Tuning an antibody against a DUF2218 protein

The target is a DUF2218 domain-containing protein from Actinomycetes, possibly just one domain of it. The site spans helices, strands and loops, with hydrophobic patches and several charged side chains. The binder is an antibody Fv. Nothing here has been made or tested: structures and binding effects alike are predictions.

Target: MTQQSFRQTANVTIDRPARYGKQLASHIGHKVTVDTVDNGWIAHIAGGLGSITPQASTLDLVAEGVDDASLERIKDVLERHLRKFAGELDIKVDWS

Starting Fv: VH: QVQLVQSGAEVKKPGSSVKVSCKASGYTFTFEFFHWVRQAPGQGLEWIGYIFPEEGKTEYNQKFKDKATITADESTNTAYMELSSLRSEDTAVYYCARLTFLYGYWGQGTLVTVSS VL: DIQMTQSPSTLSASVGDRVTITCSASSSVSYVHWYQQKPGKAPKLLIYTTSNLQSGVPARFSGSGSGTEFTLTISSLQPDDFATYYCHQLGRWPYTFGQGTKVEVK

Here is the predicted structure of the unmutated complex.
């Protein structure tokens, strides 16, 4: 078993992925440590990591938890804040 | 720079209670699990439980669920653990810790001695 | 609960020895951490997620394993390495530690 067993990804179709990615990282950064990396941000949430990576037409989110409880918290924090900033956009956040 | 600073050593009589504090600095701890771990004299480490302060959610090792109560105060960035109905076998060093799959930060430990 | 069983419980060794400590989990875990603890001090993280060396930890320490069997190796024991070592799982609460392995002077 590897740490990937508590890892899920969502590829969120959204207008202006870089803008919303930066906004998500900036606001979460008021509460947790966020590292800026070459192609996005890595937030330290609930004992694990939340990765935020803008692509051409998607904002790619990766949640990596220490266990199921950690994973669920990371997913919830990322999803709640993205939805808050996306406002009335009909975005779909599907974790797999 | 993450630091966890715990309250000082306590000497208690059987039947009393004690509340140990753990102040975090270097980050806001709202979205972090905070853990408590016990080490009795000459013995190994035992996980007591955690709190996730944003929800106030706690989970406990079954061994300690009627002994320990974990709380947090986000305004002071401080976690607490209260031990009730103290007995001599509760004598131990109690650590708070931030345990992640990338880090393990520990407080300096708080010795609680229970003696008559 | 996942039981973490270390072997040996105590190990007598000399400076320069290769030391291997094993940790067995009662059911599969994704990874373990290895801690070093000296008397009167809090545990210090040496190895995270099975095989990754924590910053500032000497290269003579290494970790390996998967599933239910994990090892910590000290390639050439130094005087600073006499201590107690713990494996620790964070995959499922209660987050159990191994009972510890005391490495002491032969």
């Amino acid at each position: 078993m590897t740490q990937q067993s508590f890892r899920q990804t969502a590829n969120v179709t959204i207008d202006r992925p870089a803008r919303y990615g930066k906004q998500l990282a900036s606001h979460i950064g008021h509460k947790v440590t966020v590292d800026t990396v070459d192609n996005g941000w890595i937030a330290h949430i609930a004992g694990g990591l939340g990765s935020i990576t803008p692509q051409a037409s998607t904002l790619d989110l990766v949640a990596e938890g220490v266990d199921d409880a950690s994973l669920e918290r990371i997913k919830d924090v990322l999803e709640r804040h993205l939805r808050k900033f996306a406002g009335e956009l009909d975005i779909k956040v599907d974790w797999s | 720079q993450v630091q966890l600073v715990q309250s000082g050593a306590e000497v208690k009589k059987p039947g009393s209670s004690v509340k140990v504090s753990c102040k975090a600095s270097g980050y806001t701890f709202t979205f972090e699990f905070f853990h408590w771990v016990r080490q009795a004299p000459g013995q190994g480490l035992e996980w007591i439980g955690y709190i996730f302060p944003e929800e106030g959610k706690t989970e406990y090792n079954q061994k300690f669920k009627d002994k320990a109560t974990i709380t947090a105060d986000e305004s002071t960035n401080t976690a607490y653990m209260e031990l009730s109905s103290l007995r001599s076998e509760d004598t131990a060093v109690y650590y708070c810790a931030r345990l992640t799959f990338l880090y393990g930060y520990w407080g300096q430990g708080t010795l609680v001695t229970v003696s008559s | 609960d996942i039981q973490m069983t270390q072997s040996p419980s105590t190990l007598s060794a000399s400076v320069g020895d290769r030391v291997t400590i094993t940790c067995s989990a009662s059911s599969s875990v994704s990874y373990v951490h290895w801690y070093q603890q000296k008397p009167g001090k809090a545990p210090k993280l040496l190895i995270y997620t099975t095989s990754n060396l924590q910053s500032g930890v000497p290269a003579r320490f290494s970790g390996s394993g998967s599933g239910t069997e994990f090892t910590l190796t000290i390639s050439s024991l130094q005087p600073d390495d006499f201590a107690t070592y713990y494996c620790h799982q964070l995959g499922r609460w209660p987050y159990t530690f191994g009972q510890g392995t005391k490495v002491e002077v032969k």

Numbering runs sequentially along each chain. Antibody residues are marked heavy or light; all others are the target's. Each trial is compared with the template, the best design so far.

1. Q: What's the likely effect of asparagine in place of heavy Glu32, which grazes the target from His44 to Gly47? A: Likely a loss in binding. No reliable pose emerges, and such faint contacts don't explain why.

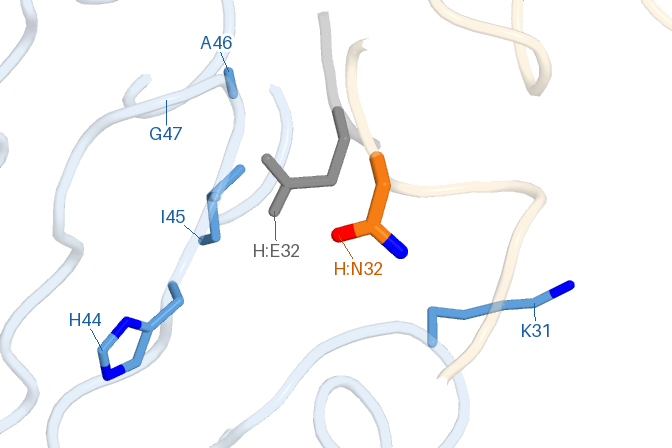
Asparagine in place of heavy Glu32, overlaid on the template's pose near His44 to Gly47, with the old side chain gray, the new one orange and target residues blue. Each close-up shows one of several predicted models, with close polar atoms joined by dashes; the text counts only contacts that most of the models share.

2. Q: Is binding impaired by tyrosine in place of heavy Phe52, which rests against Ala46 and Arg73? A: Not at all; it's predicted to be enhanced. The ring keeps both contacts, and its hydroxyl may suit the polar surroundings of the arginine. Heavy Tyr52 joins the template.

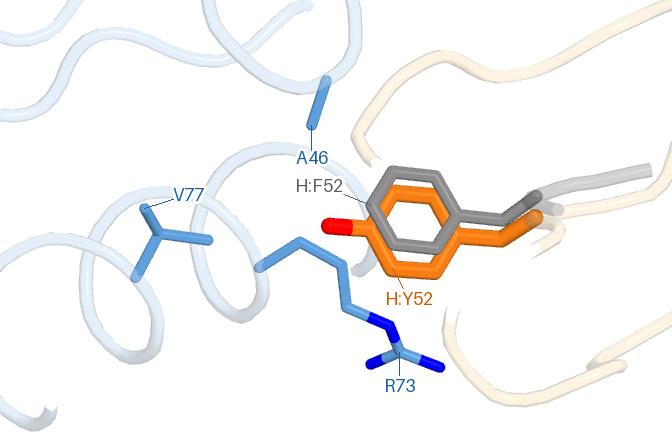
Tyrosine in place of heavy Phe52, with Ala46, Arg73 and Val77.

3. Q: Is phenylalanine in place of light Tyr31, which just brushes Val66, an upgrade for binding? A: Yes, a predicted upgrade, and it is kept. The contact stays faint, but light Ser30 gains a hydrogen bond to the Gln4 backbone. Shedding the hydroxyl may let this loop settle better.

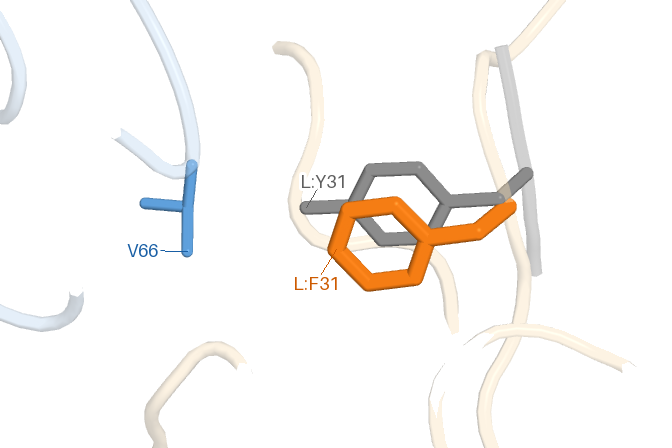
Phenylalanine in place of light Tyr31, with Val66.

4. Q: Heavy Phe31 lies against Lys31, Val32, Val77 and His81 and shares a backbone hydrogen bond with Ala46, while heavy Tyr103 leans on His44. Could isoleucine in place of the first and tryptophan in place of the second cost some grip? A: Yes, the modelled grip loosens sharply. There is no dependable pose, and either mutation could be responsible.

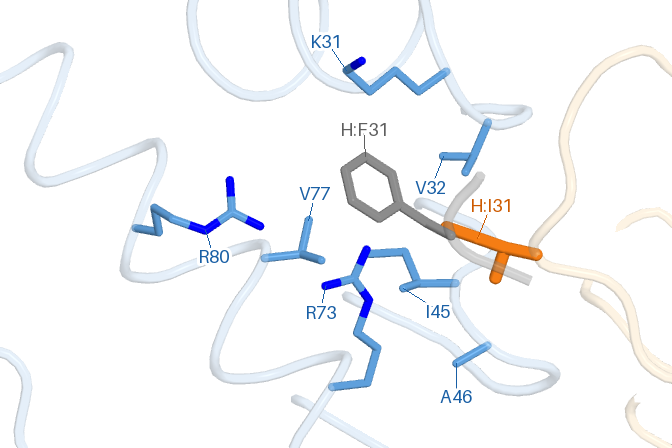
Isoleucine in place of heavy Phe31, with Lys31, Val32, Ala46 and Val77.

5. Q: In the current template, heavy Glu32 touches Ala46 and hydrogen-bonds to the Gly47 backbone. What's the likely effect of asparagine in its place now? A: Likely a large loss in binding, again without a trustworthy pose. The shorter side chain may fail to reach that backbone.

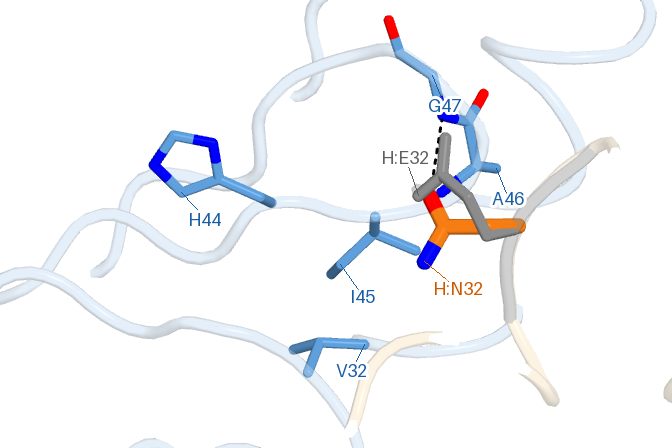
Asparagine in place of heavy Glu32, with Ala46 and Gly47.

6. Q: Is binding impaired by tyrosine in place of heavy Arg98, which hardly touches His44? A: No, it's predicted to be preserved. The tyrosine finds no lasting contact, so this position probably adds little directly. The template stands.

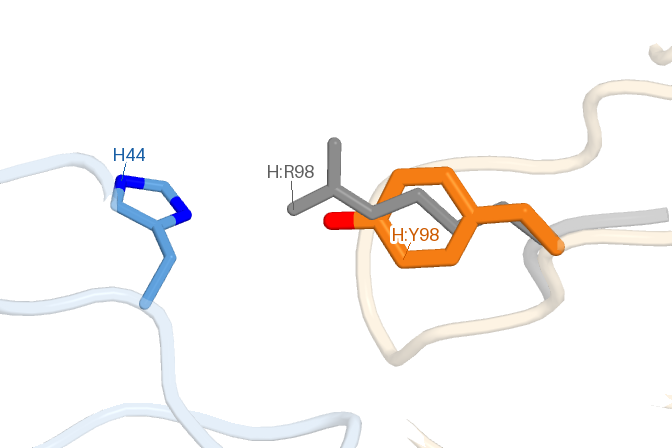
Tyrosine in place of heavy Arg98, with His44.

7. Q: Is methionine in place of heavy Glu32, the partner of Ala46 and the Gly47 backbone, an upgrade? A: No, it's a steep predicted downgrade, with no convincing pose. Methionine has the length but no carboxylate. Together with the asparagine results, that suggests both reach and hydrogen-bonding chemistry matter.

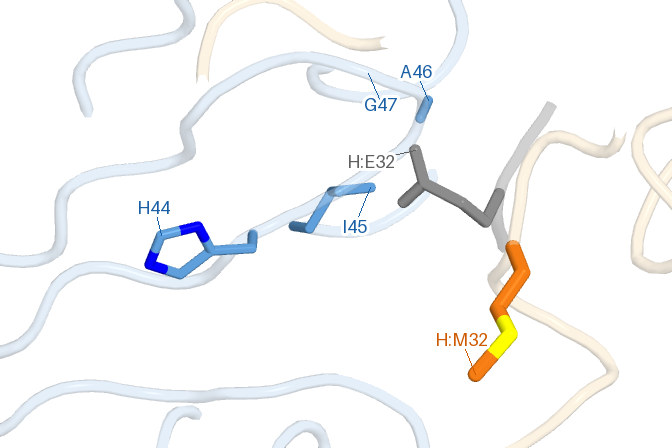
Methionine in place of heavy Glu32, overlaid on the template's pose near Ala46 and Gly47.

8. Q: Could leucine in place of heavy Phe101, which sits on Leu49 and Val66 and bonds backbone to backbone with Gly47, cost some grip? A: No, the computed grip tightens. Leucine keeps the bond and nestles against Gly48, Glu64 and Val66, while light Leu90 also meets Val66. A smaller side chain seems to seat better here, and it is carried forward.

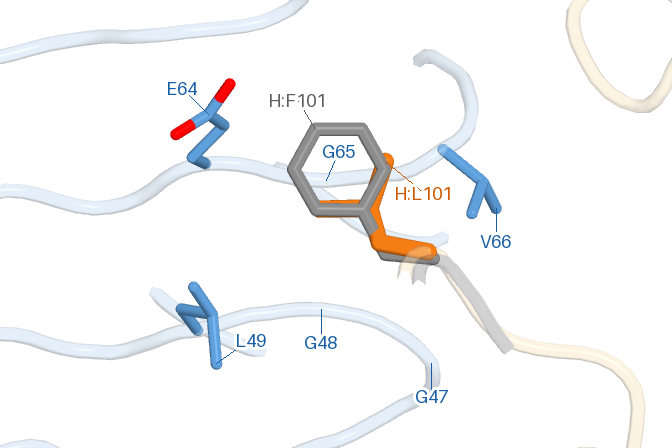
Leucine in place of heavy Phe101, with Gly47, Gly48, Leu49, Glu64 and Val66.

9. Q: What's the likely effect of aspartate in place of heavy Thr28, which skims the target's Lys31? A: Likely no real change, so the template stays. Aspartate forms a salt bridge with the lysine, and a few other contacts shift. The bridge may only just repay the cost of drawing two charges out of water.

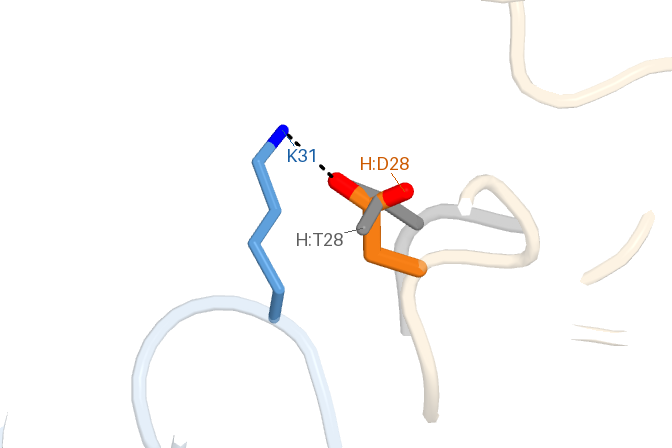
Aspartate in place of heavy Thr28, with the target's Lys31.

10. Q: Heavy Glu55 presses on Arg73 and forms a salt bridge with it; light Gly91 grazes Phe6, Val66 and Asp67. Is binding impaired by proline in place of the glutamate plus tyrosine in place of the glycine? A: Yes, it's predicted to be impaired. The tyrosine reaches Phe6, but the proline scarcely meets Arg73. The lost bridge is a plausible cause, though the mutations aren't separated.

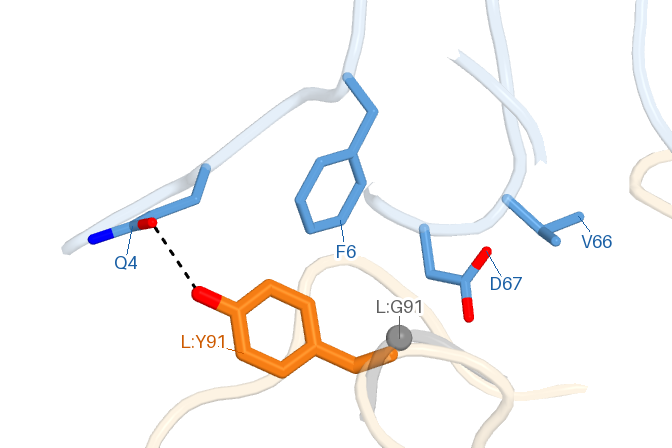
Tyrosine in place of light Gly91, with Phe6, Val66 and Asp67.

11. Q: Is tyrosine in place of heavy Leu101, which bonds to Gly47 and contacts Gly48, Glu64 and Val66, an upgrade? A: No, it's a major predicted downgrade. Tyrosine keeps the backbone bond and sits on Leu49 and Val66, as phenylalanine did. The ring probably fits less well than leucine, and its hydroxyl may add a burial cost.

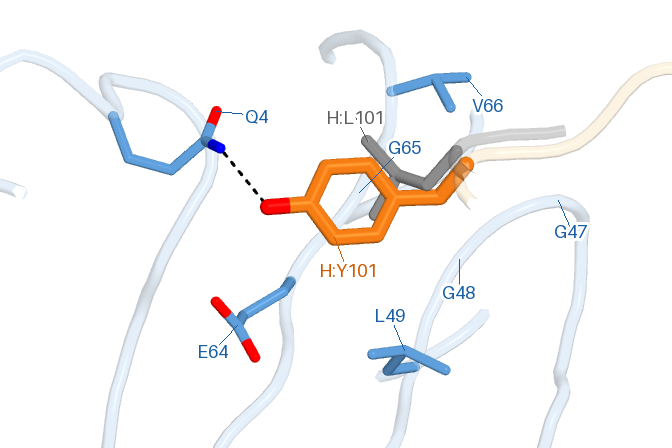
Tyrosine in place of heavy Leu101, with Gly47, Leu49, Glu64 and Val66.

12. Q: Could arginine in place of light Gly91, in slight contact with Phe6, Val66 and Asp67, cost some grip? A: No, the modelled grip stays as before, and so does the template. Arginine lies along Phe6 without forming a salt bridge to Asp67. There seems to be room here, but little reward for filling it.

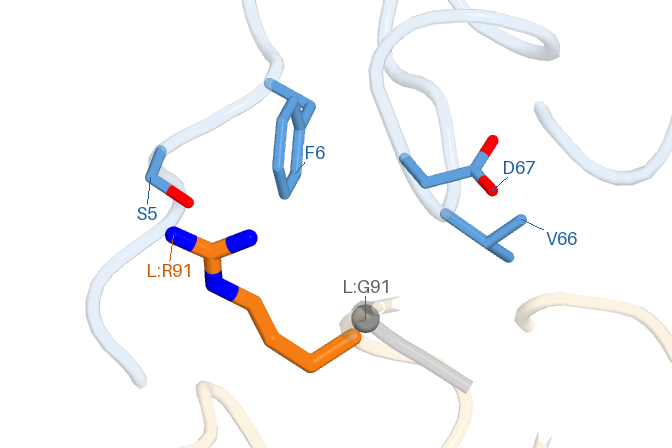
Arginine in place of light Gly91, with Phe6, Val66 and Asp67.

13. Q: What's the likely effect of phenylalanine in place of heavy Leu101, on its patch around Gly47 and Val66, plus tryptophan in place of heavy Tyr103, against His44? A: Likely a large loss in binding, with no reliable pose. This is the trial 3 design, which docked, with only the tryptophan added. That points to heavy Trp103, perhaps too bulky beside His44.

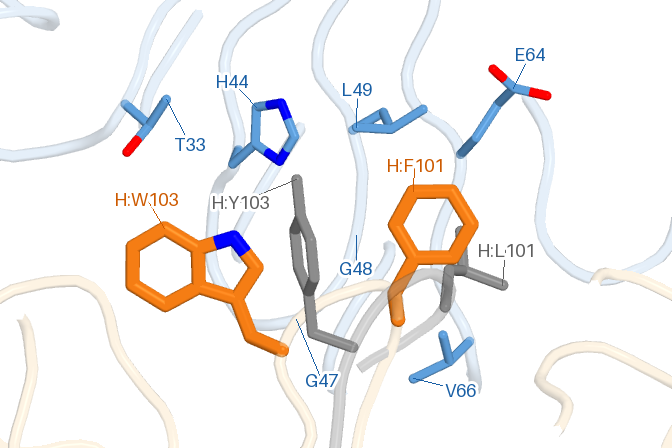
Phenylalanine in place of heavy Leu101 and tryptophan in place of heavy Tyr103, with His44, Gly47 and Val66.

14. Q: Is binding impaired by methionine in place of heavy Leu102, which touches Leu49, plus tyrosine in place of light Gly91, loosely beside Phe6, Val66 and Asp67? A: No, it's expected to be preserved, and neither is adopted. Methionine keeps the hydrophobic contact with Leu49, and tyrosine meets Phe6. Its apparent tolerance here casts more suspicion on the proline in trial 10.

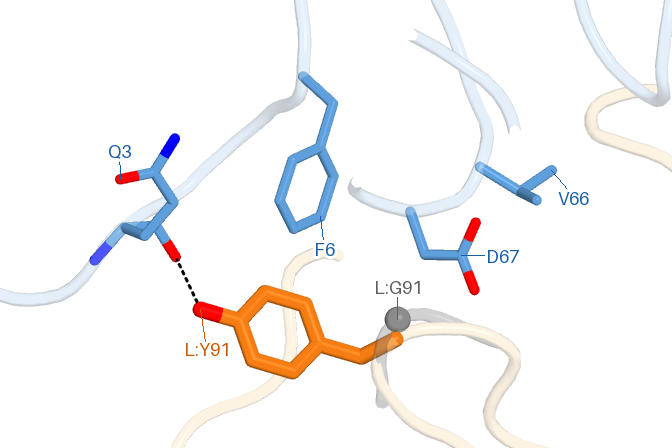
Tyrosine in place of light Gly91, with Gln3, Phe6, Val66 and Asp67.

15. Q: Is tyrosine in place of heavy Phe31, which covers Lys31, Val32, Val77 and His81 and bonds to Ala46, an upgrade? A: No, it's a predicted sideways move, leaving the template unchanged. Tyrosine keeps all but the His81 contact, and light Phe31 settles onto Val66. The hydroxyl appears to add little.

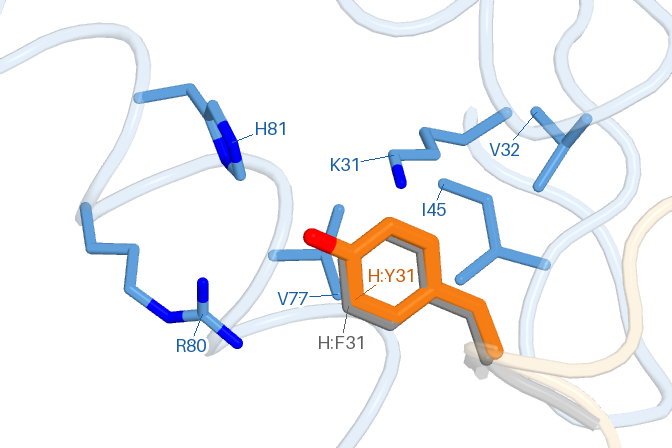
Tyrosine in place of heavy Phe31, with Lys31, Val32, Val77 and His81.

16. Q: Could leucine in place of heavy Phe31, on that same patch, plus aspartate in place of heavy Glu55, the partner of Arg73, cost some grip? A: No, the predicted grip tightens, and both enter the template. Leucine keeps Lys31, Val32 and the Ala46 bond but gives up Val77 and His81. Aspartate retains the salt bridge, and light Trp93 gains contact with Ala69. Smaller side chains may let the antibody sit more snugly, though neither mutation can be credited alone.

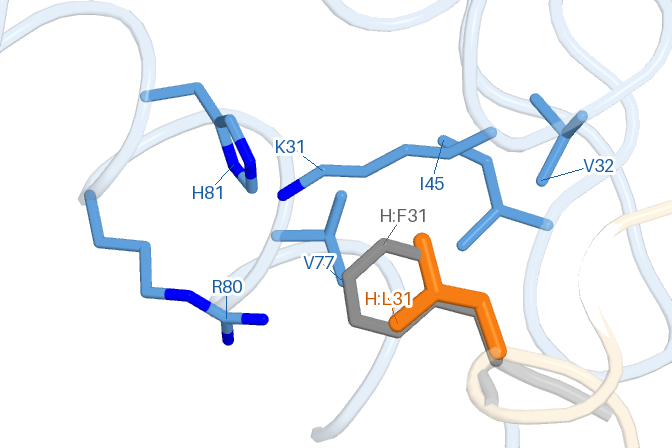
Leucine in place of heavy Phe31, with Lys31, Val32, Val77 and His81.

17. Q: What's the likely effect of lysine in place of light Ser30, which hydrogen-bonds to the Gln4 backbone? A: Likely no real change, and serine stays. Lysine trades the bond for contact with Phe6, while heavy Leu101 loses touch with Leu49. The changes may roughly cancel.

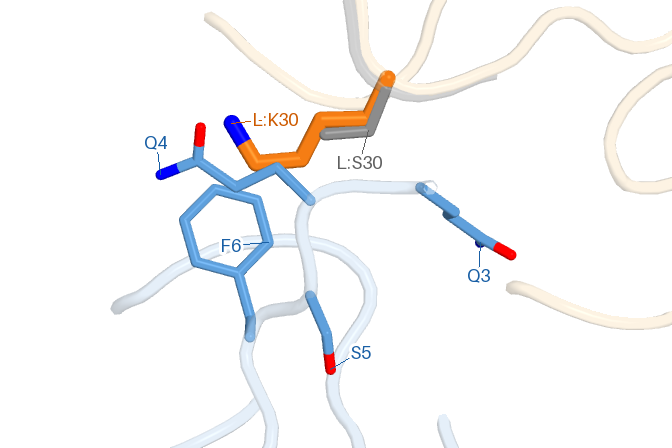
Lysine in place of light Ser30, with Gln4 and Phe6.

The best design is the one from trial 16, carrying heavy Leu31, Tyr52, Asp55 and Leu101 with light Phe31. It is predicted to bind far better than the start, with a confidently modelled interface.

Final Fv: VH: QVQLVQSGAEVKKPGSSVKVSCKASGYTFTLEFFHWVRQAPGQGLEWIGYIYPEDGKTEYNQKFKDKATITADESTNTAYMELSSLRSEDTAVYYCARLTLLYGYWGQGTLVTVSS VL: DIQMTQSPSTLSASVGDRVTITCSASSSVSFVHWYQQKPGKAPKLLIYTTSNLQSGVPARFSGSGSGTEFTLTISSLQPDDFATYYCHQLGRWPYTFGQGTKVEVK

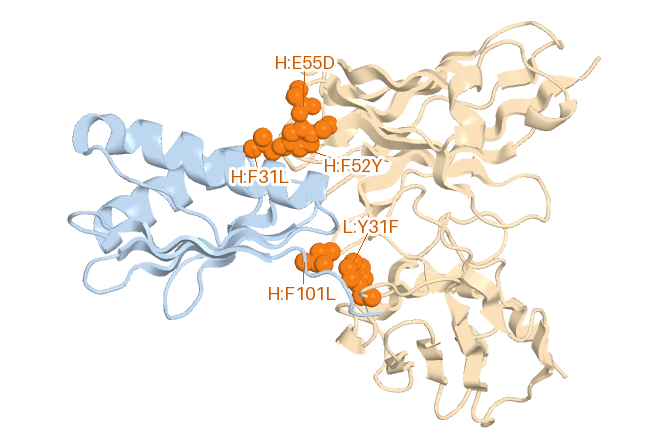
The final complex, with the target pale blue, the binder pale orange and side chains that differ from the start as orange spheres.

So what does this target want? The predictions favor a binder that engages the backbone at Ala46 and Gly47, through the backbones of heavy 31 and 101 and a glutamate at heavy 32. They favor leucine over aromatics at heavy 101, against Gly48, Leu49, Glu64 and Val66, with a hydrophobic neighbor at heavy 102. At heavy 31, leucine or an aromatic can cover the target's Lys31 and Val32.

Arg73 suits aromatics at heavy 33 and 52, preferably tyrosine at 52, and an acid at heavy 55, while heavy Glu54 pairs with Arg80. On the light chain, phenylalanine is favored at 31, and Trp93 and Tyr95 hydrogen-bond to Asp67.

The predictions argue against asparagine or methionine at heavy 32, tyrosine at heavy 101, tryptophan at heavy 103 and, less certainly, proline at heavy 55. Extra contacts with Phe6, or a salt bridge to the target's Lys31, bring no clear computed gain.